# Fitting a nanobody around a loop tryptophan of a DUF1905 protein

A tryptophan flanked by two glycines stands out from a loop of the target, a DUF1905 domain-containing protein. The binder built against it is a nanobody of 125 residues. All structures and outcomes here are computed rather than measured, and real binding may differ.

Target sequence: MELAFTGQVIEWRGPSPYYFVPVPEEESADIREVASLATYGWGVIPVDARIGAIEFTTSLFPKDGHYLLPLKAAVRKPQGLSAGDEVAIELTVRL

Starting binder: QVQLVESGGGSVQAGGSLRLSCAASGQTSGVIILGWFRQAPGKEREGVAALFRGLSNIYYADSVKGRFTVSLDNAKNTVYLQMNSLKPEDTALYYCAALVRRGGSPVNDTYEYYWGQGTQVTVSA

Predicted structure:
């Protein structure tokens, strides 16, 4: 399953700060339709992603019926991304 | 390495309650989710309930929603599973599990599960 969307970078200030992009409602619904097949446990879903020229692998984490895409510094900083920025993402859910 | 130690399993009659505990120790800084899986005889292992560390996000399997409650003591890296209104279909080996973020390349992450030994829960009619 391949998806393309824009999302806003958020910072979660827990015990350690994390940066995420929430997957929009429509794309989250598409992912939910395949989640039982794609998950490797607790609704965590392995994905490949691309932002600009940077391709990376990670996992989606379910939250309140939506999904969060983590952004580590090595992905975020070369694109100049900070909390509040909008970013275009291409996402592949591995089935 | 993460070590997981479960306790609290046992036998109860239908409608009863049990509380499972699991303490995580060792290199716990990479642990992002703590929770529970179960495996009944002849069935695949299934995720039951889990909490994200630092996020208030909680996962429950549909079959346990409203009956089971997961909680986390972050300071102790200990996850609990309160199991109420138990049914014979809840009979399984219950595993504590930790999802650990492993850094791979500079841009890529992988996530790996670590498993406890399991604790048996048996619910009789």
């Amino acid at each position: 399953m391949e998806l393309a969307f824009t999302g806003q970078v958020i910072e979660w200030r827990g015990p350690s700060p994390y940066y995420f992009v929430p997957v929009p409602e429509e794309e989250s619904a598409d992912i939910r339709e395949v989640a039982s097949l794609a998950t490797y446990g607790w609704g965590v879903i392995p994905v490949d992603a691309r932002i600009g020229a940077i391709e990376f692998t990670t996992s989606l984490f379910p939250k309140d019926g939506h999904y969060l895409l983590p952004l580590k510094a090595a992905v975020r900083k070369p694109q100049g991304l900070s909390a509040g920025d909008e970013v275009a993402i291409e996402l592949t859910v591995r089935l | 390495q993460v070590q997981l130690v479960e306790s609290g399993g046992g036998s109860v009659q239908a409608g009863g309650s049990l509380r499972l505990s699991c303490a995580a120790s060792g290199q716990t800084s990479g642990v992002i989710i703590l929770g529970w899986f179960r495996q009944a005889p002849g069935k695949e292992r299934e995720g039951v309930a889990a909490l994200f560390r630092g996020l208030s996000n909680i996962y429950y399997a549909d079959s346990v929603k409203g009956r089971f409650t997961v909680s986390l003591d972050n300071a102790k890296n200990t996850v609990y599973l309160q199991m109420n209104s138990l049914k014979p279909e809840d009979t399984a080996l219950y595993y504590c599990a930790a999802l650990v973020r492993r850094g791979g390349s500079p841009v890529n992450d992988t996530y790996e599960y670590y498993w406890g030994q399991g604790t048996q829960v048996t619910v009789s009619a």

Numbering runs sequentially along each chain, without an antibody scheme. At the start, binder Ile33, Phe37, Ala50, Tyr59, Ala97 and Tyr113 surround that tryptophan, target Trp42. The binder's CDR2 loop reaches target Trp12, Phe20 and Phe61, while CDR3 pairs with the target strand at Thr57 and meets target Lys72. Each trial edits the parent sequence, meaning the best design so far.

## 1. G54H

Binder Gly54, in CDR2, makes a backbone hydrogen bond to target Trp12. The G54H variant is expected to bind on par with the parent sequence and is not kept. His54 retains that bond, rests against target Pro15 and Tyr18, and hydrogen-bonds to Tyr18. Why these additions bring no clear gain is not evident.

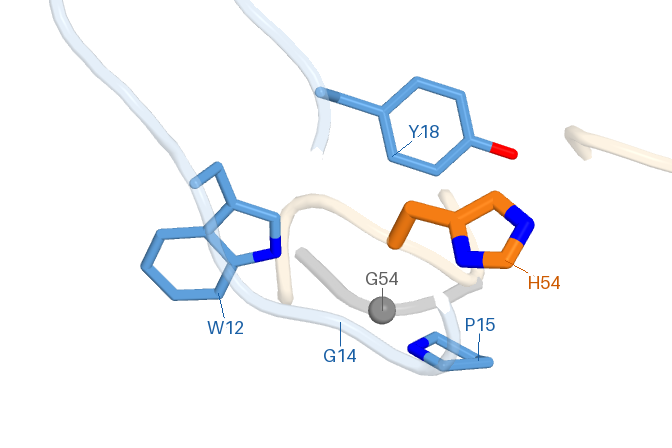
G54H beside target Trp12, Pro15 and Tyr18, with the old residue in gray, the new one in orange and the target's residues in blue. In every panel, a dashed line is a polar contact in that particular model; only those that persist from model to model count as bonds in the text.

## 2. G35A and V107I

Binder Gly35, in CDR1, grazes target Trp42, while Val107, in CDR3, sits against target Phe56, Ala74 and Val75. Predicted binding under G35A and V107I is severely impaired, and both are dropped. No reliable pose emerges. Each edit adds a carbon, so crowding at either site is plausible.

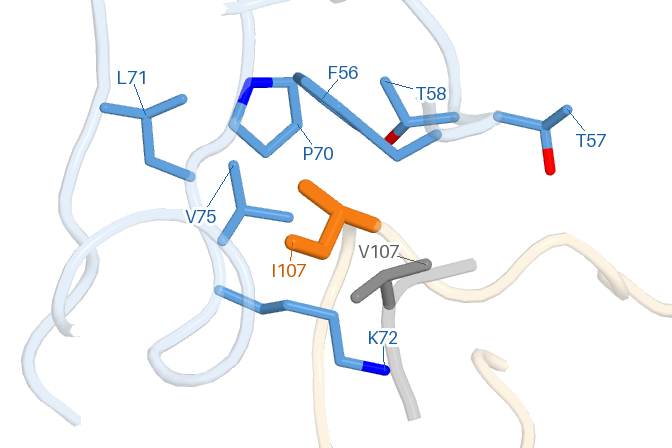
V107I laid onto the parent's pose, near target Phe56, Lys72 and Val75.

## 3. G54R and R101D

Binder Gly54 bonds to target Trp12, and Arg101, in CDR3, holds a positive charge near target Lys72. Modeling suggests that, upon G54R and R101D, the binder gains affinity, and both edits enter the parent sequence. Arg54 keeps the backbone bond and adds packing and a hydrogen bond with target Tyr18. Asp101 has no stable partner but probably relieves charge repulsion. Either edit could supply the gain.

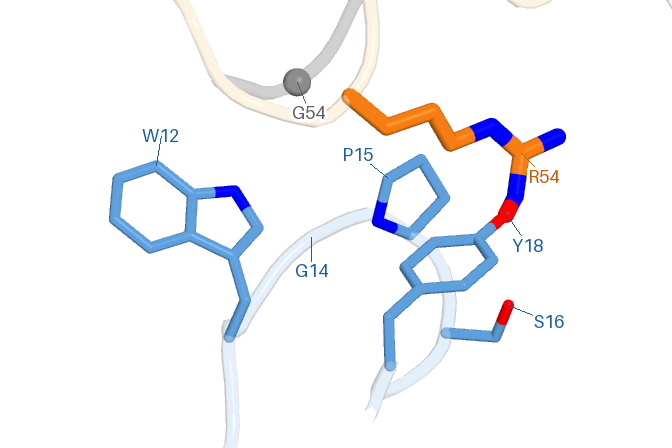
G54R with target Trp12, Pro15 and Tyr18.

## 4. Y59N

Binder Tyr59, in CDR2, lies against target Trp42. The Y59N mutant is predicted to bind far less avidly than the parent sequence and is discarded. Asn59 only brushes target Trp42 and Pro62, and binder Asn57 stops packing against target Lys63. A short amide probably cannot cover the tryptophan as an aromatic ring does.

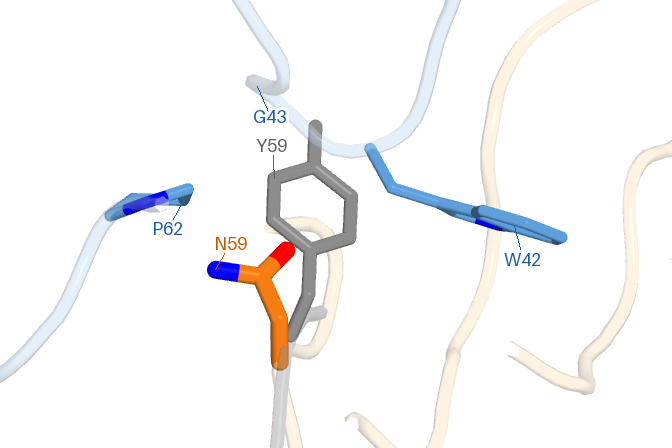
Y59N with target Trp42, Gly43 and Pro62.

## 5. I33H and F52L

Binder Ile33, in CDR1, touches target Trp42 and Phe61; Phe52, in CDR2, touches target Val44, Phe61 and Pro62. With I33H and F52L in place, modeled binding is weaker, so the parent sequence stands. His33 keeps the same partners, but Leu52 reaches only Pro62. Lost ring surface, a polar histidine among hydrophobic neighbors, or both may be responsible.

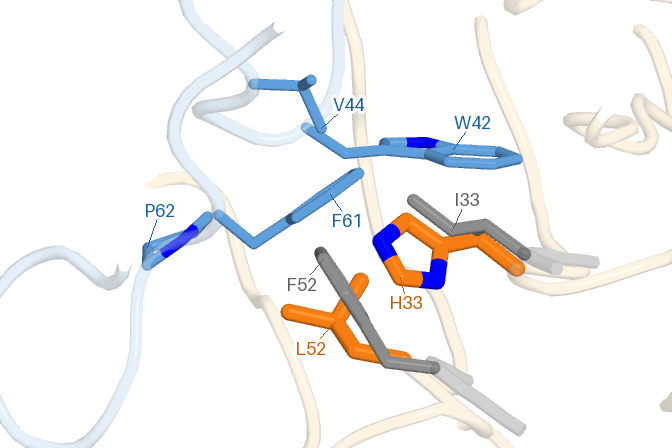
I33H and F52L with target Trp42, Val44, Phe61 and Pro62.

## 6. R54K and D109Q

Binder Arg54 bonds to target Trp12 and Tyr18. Asp109, in CDR3, pairs backbones with target Thr57, hydrogen-bonds to Thr58 and forms a salt bridge with Lys72. The R54K and D109Q variant is expected to bind more weakly than the parent sequence and is set aside. Lys54 loses the Tyr18 bond, and Gln109 gives up the Thr58 bond and the salt bridge, which passes to binder Asp101. Either edit may contribute.

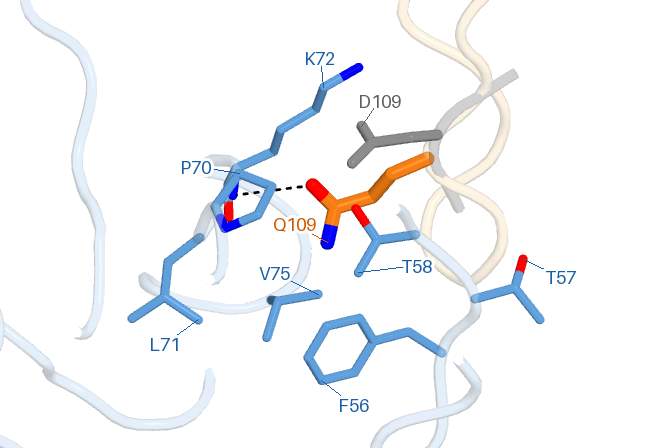
D109Q with target Thr57, Thr58 and Lys72.

## 7. R54I

Binder Arg54 lies along target Tyr18 and bonds to it and to Trp12. Computed binding under R54I is roughly preserved, and the parent sequence keeps arginine. Ile54 leans on both target rings without those hydrogen bonds, suggesting that hydrophobic contact can compensate.

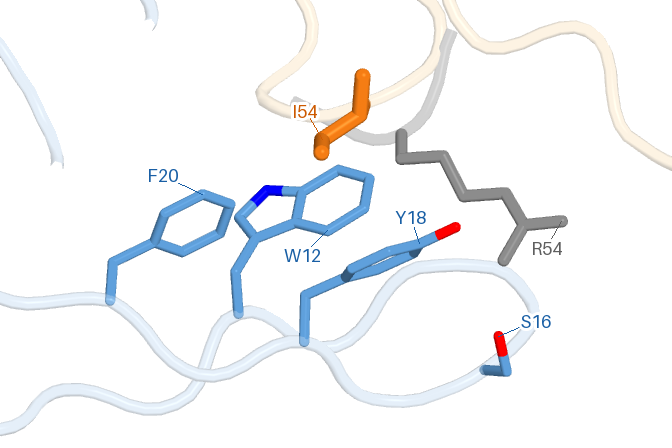
R54I with target Trp12, Tyr18 and Phe20.

## 8. A50N and D109S

Binder Ala50, in CDR2, touches target Trp42, and binder Asp109 engages target Thr57, Thr58 and Lys72. Modeling suggests that, upon A50N and D109S, the binder loses much of its affinity; neither is retained. Asn50 still meets Trp42, but binder Trp36 and Tyr59 lose their hold on it. Ser109 keeps the backbone pairing and bonds to Lys72 but leaves Thr58. Crowding around the tryptophan is plausible, though the edits' effects cannot be separated.

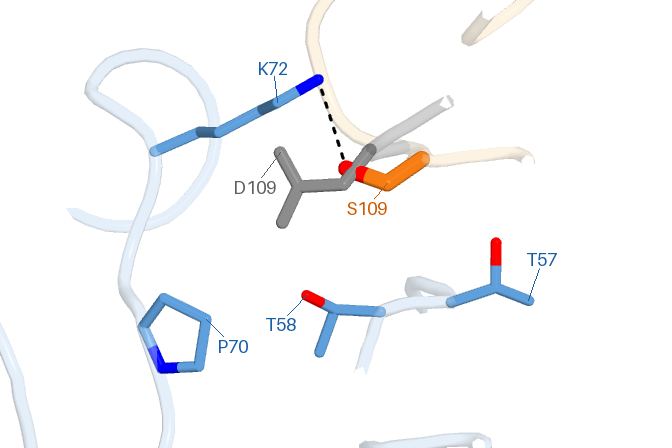
D109S with target Thr57, Thr58, Pro70 and Lys72.

## 9. G35L

Binder Gly35 lies just within reach of target Trp42. The G35L mutant is predicted to bind far less avidly than the parent sequence, so glycine stays. Leu35 finds no lasting target contact, while binder Ile33 and Trp36 lose their interactions with Trp42, and binder Phe37 leaves target Gly41. The added bulk probably displaces the target loop.

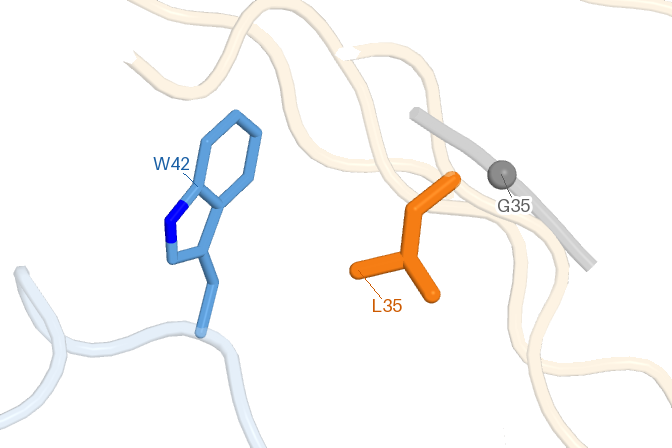
G35L with target Trp42.

## 10. L55I and Y113F

Binder Leu55, in CDR2, contacts target Phe20, Phe61 and Leu68. Tyr113, in CDR3, rests on target Tyr40 and Trp42 and bonds to the backbone of Tyr40 and Gly41. With L55I and Y113F in place, predicted binding is stronger, and both join the parent sequence. Ile55 keeps Phe20 and Leu68 and adds a backbone bond to target Lys63. Phe113 keeps the ring packing, so the hydroxyl appears dispensable. Neither edit can be credited alone.

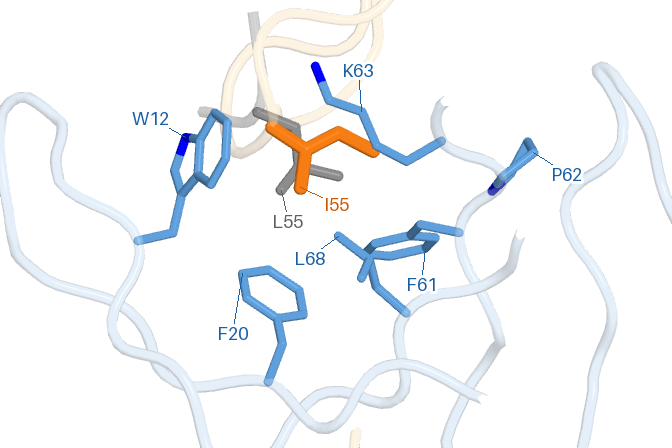
L55I with target Phe20, Phe61, Lys63 and Leu68.

## 11. R54K and S56Y

Binder Arg54 engages target Trp12 and Tyr18, and its CDR2 neighbor Ser56 makes a backbone bond to target Lys63. The R54K and S56Y variant is expected to show weaker binding than the parent sequence and is dropped. Both new residues merely skim those partners, which suggests that this stretch of CDR2 sits less snugly.

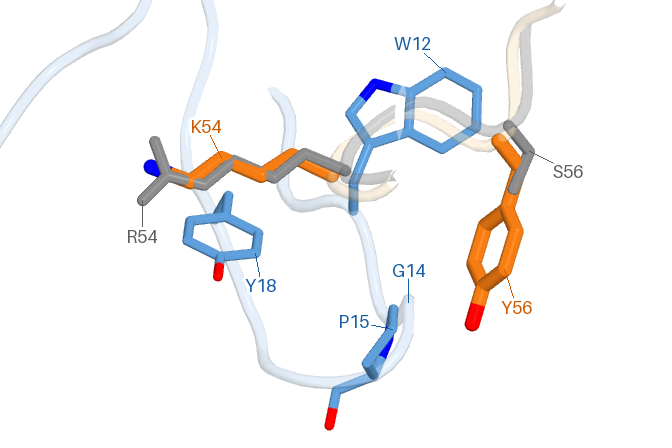
R54K and S56Y with target Trp12, Pro15 and Tyr18.

## 12. G35Y

Binder Gly35 offers no side chain where it approaches target Trp42. Modeled binding under G35Y is greatly impaired, and the parent sequence is unchanged. The variant cannot be placed reliably on the target. As with leucine, the likely cause is a lack of room.

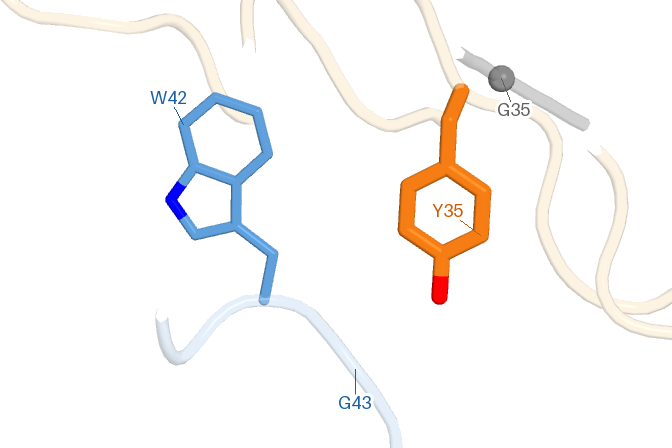
G35Y with target Trp42 and Gly43.

## 13. F52L and Y59K

Binder Phe52 now contacts target Val44 and Pro62, and binder Tyr59 covers target Trp42. Modeling suggests that, upon F52L and Y59K, affinity falls sharply, so both rings stay. Leu52 loses Val44, while Lys59 still lies against Trp42. A flexible, charged chain may be a poor substitute for a flat ring, but the blame could be shared.

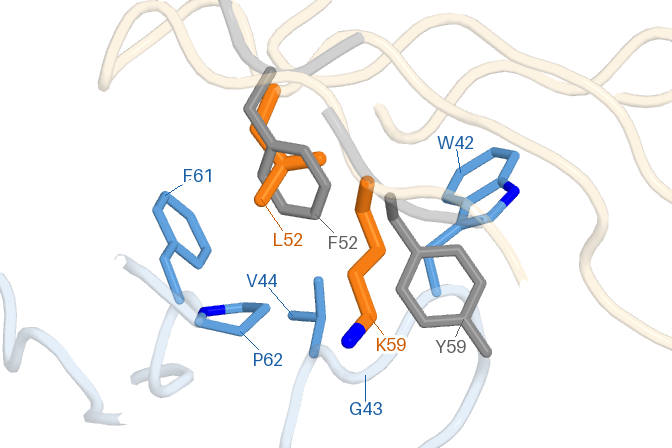
F52L and Y59K with target Trp42, Val44 and Pro62.

## 14. G35E and F52V

Binder Gly35 borders target Trp42, and binder Phe52 spans target Val44 and Pro62. The G35E and F52V mutant is predicted to bind far less avidly than the parent sequence and is discarded. With no dependable pose, the cause is uncertain: glutamate may force bulk and charge beside the tryptophan, and valine may leave a gap.

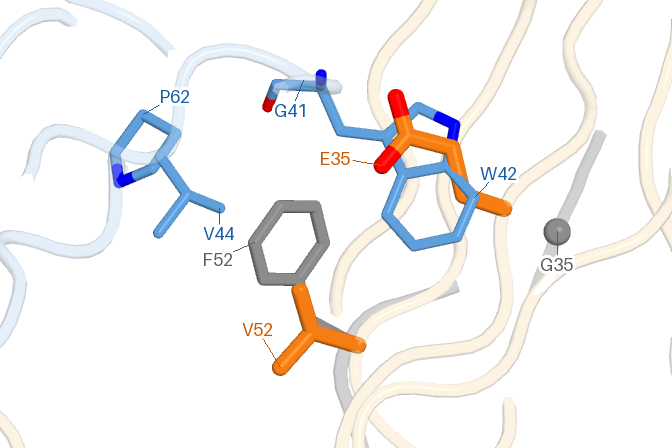
G35E and F52V laid onto the parent's pose, near target Trp42, Val44 and Pro62.

## 15. R54K

Binder Arg54 bonds to target Trp12 and Tyr18 and packs against the latter. With R54K alone in place, computed binding is weaker than for the parent sequence, so arginine remains. Lys54 makes the same interactions, so the contacts do not explain the loss. This edit may account for some of the decline in trials 6 and 11.

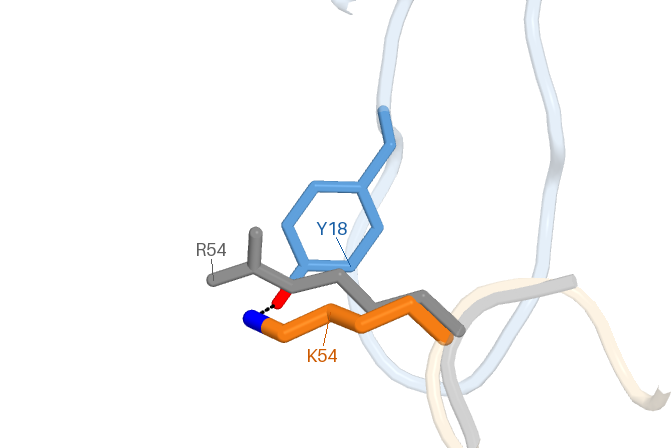
R54K with target Tyr18.

## 16. S56D

Binder Ser56 meets target Lys63 through a backbone hydrogen bond. The S56D variant is expected to bind about as well as the parent sequence and is not adopted. Asp56 keeps the bond and also touches target Trp12. A backbone interaction presumably depends little on which small side chain is present.

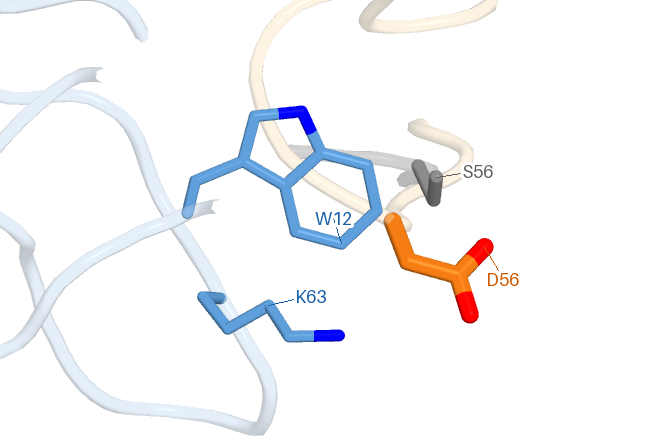
S56D with target Trp12 and Lys63.

## 17. G35F and D109L

Binder Gly35 lightly touches target Trp42, while binder Asp109 makes polar links to target Thr57, Thr58 and Lys72. Predicted binding under G35F and D109L is heavily impaired, and neither is kept. No trustworthy pose results. Phenylalanine probably crowds the tryptophan, and leucine cannot form aspartate's side-chain bonds, though its own cost is unknown.

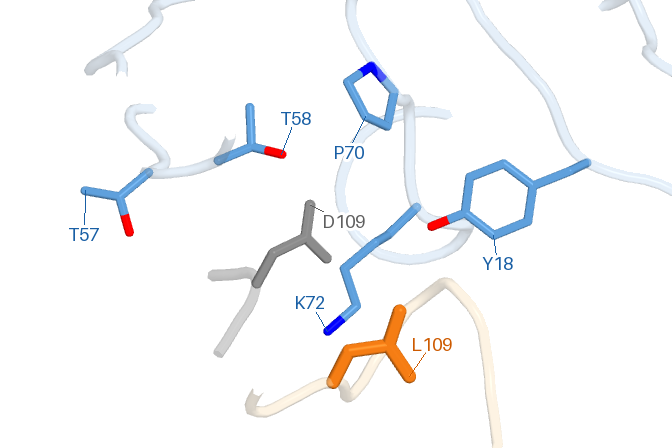
D109L laid onto the parent's pose, near target Thr57, Thr58 and Lys72.

## 18. L34P and Y111S

Binder Leu34, in CDR1, has only glancing contact with target Trp42; Tyr111, in CDR3, lies across target Ser59 and Phe61. Modeling suggests that, upon L34P and Y111S, the binder loses a great deal of affinity, so the parent sequence stands. Pro34 remains marginal, Ser111 has no persistent contact, and binder Ile32 leaves Phe61. Lost aromatic packing or backbone strain from proline could each explain this.

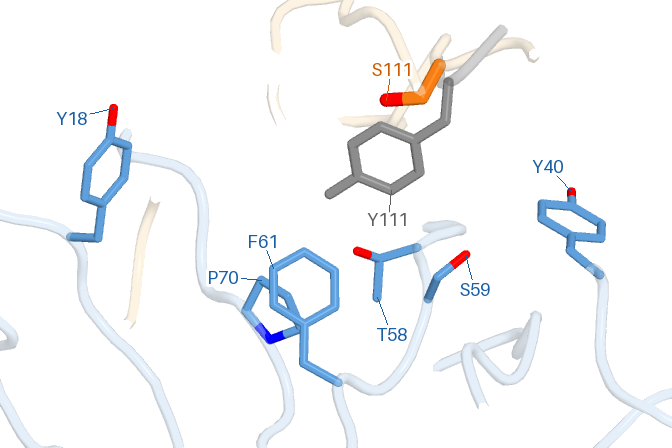
Y111S with target Tyr40, Ser59 and Phe61.

## 19. P106G

Binder Pro106, in CDR3, skims target Lys72 and Ala74. The P106G mutant is predicted to bind more avidly than the parent sequence and replaces it. Binder Gly106 and Gly104 gain backbone bonds to Lys72, while binder Ser105 loses its own and Asp109 loses its salt bridge. Glycine's flexibility probably lets the loop settle better around the lysine.

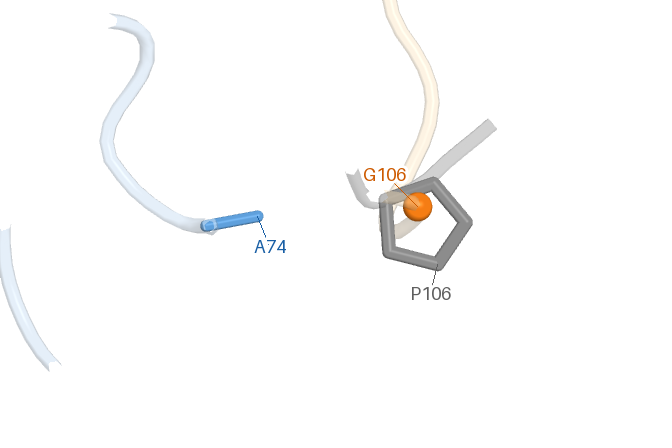
P106G with target Ala74.

## What this target wants from a binder

The best design comes from trial 19 and carries G54R, L55I, R101D, P106G and Y113F. Its interface is modeled with confidence, and its predicted binding is far stronger than that of the starting binder.

Final binder: QVQLVESGGGSVQAGGSLRLSCAASGQTSGVIILGWFRQAPGKEREGVAALFRRISNIYYADSVKGRFTVSLDNAKNTVYLQMNSLKPEDTALYYCAALVDRGGSGVNDTYEFYWGQGTQVTVSA

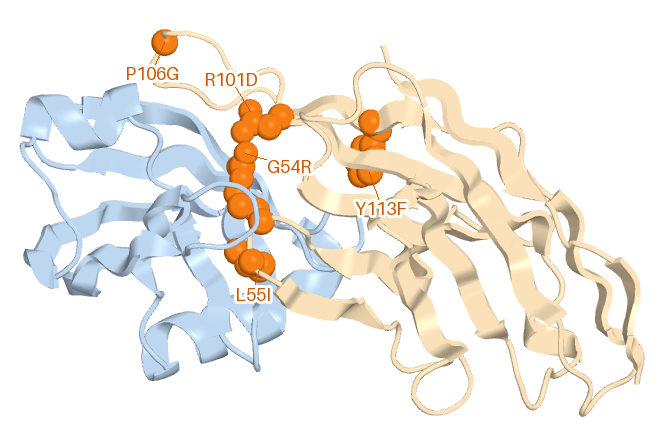
The whole final complex, with the target pale blue, the binder pale orange and the side chains that differ from the start as orange spheres.

Above all, the predictions favor an unobstructed, hydrophobic pocket for target Trp42. Binder Ile33, Phe37, Ala50, Phe52, Tyr59, Ala97 and Phe113 line it, with Gly35 apparently leaving room. Single edits support glycine at 35 and tyrosine at 59. The case for isoleucine at 33, a small residue at 50 and a ring at 52 rests on paired edits, as does that for Tyr111 over target Phe61. Binder position 113 seems to need no hydroxyl.

In CDR2, the predictions favor arginine or isoleucine at 54 against target Tyr18, and an aliphatic residue at 55 against target Phe20 and Leu68. Binder position 56 accepts serine or aspartate. In CDR3, they favor glycine at 106, with backbone bonds gathered around target Lys72. Less certainly, they favor aspartate over arginine at 101, and aspartate at 109, where it pairs with target Thr57 and bonds to Thr58.

The changes to avoid are added bulk at binder position 35, lysine at 54, and removal of the rings facing target Trp42 and Phe61. Extra contacts alone, as His54 and Asp56 show, do not ensure stronger predicted binding.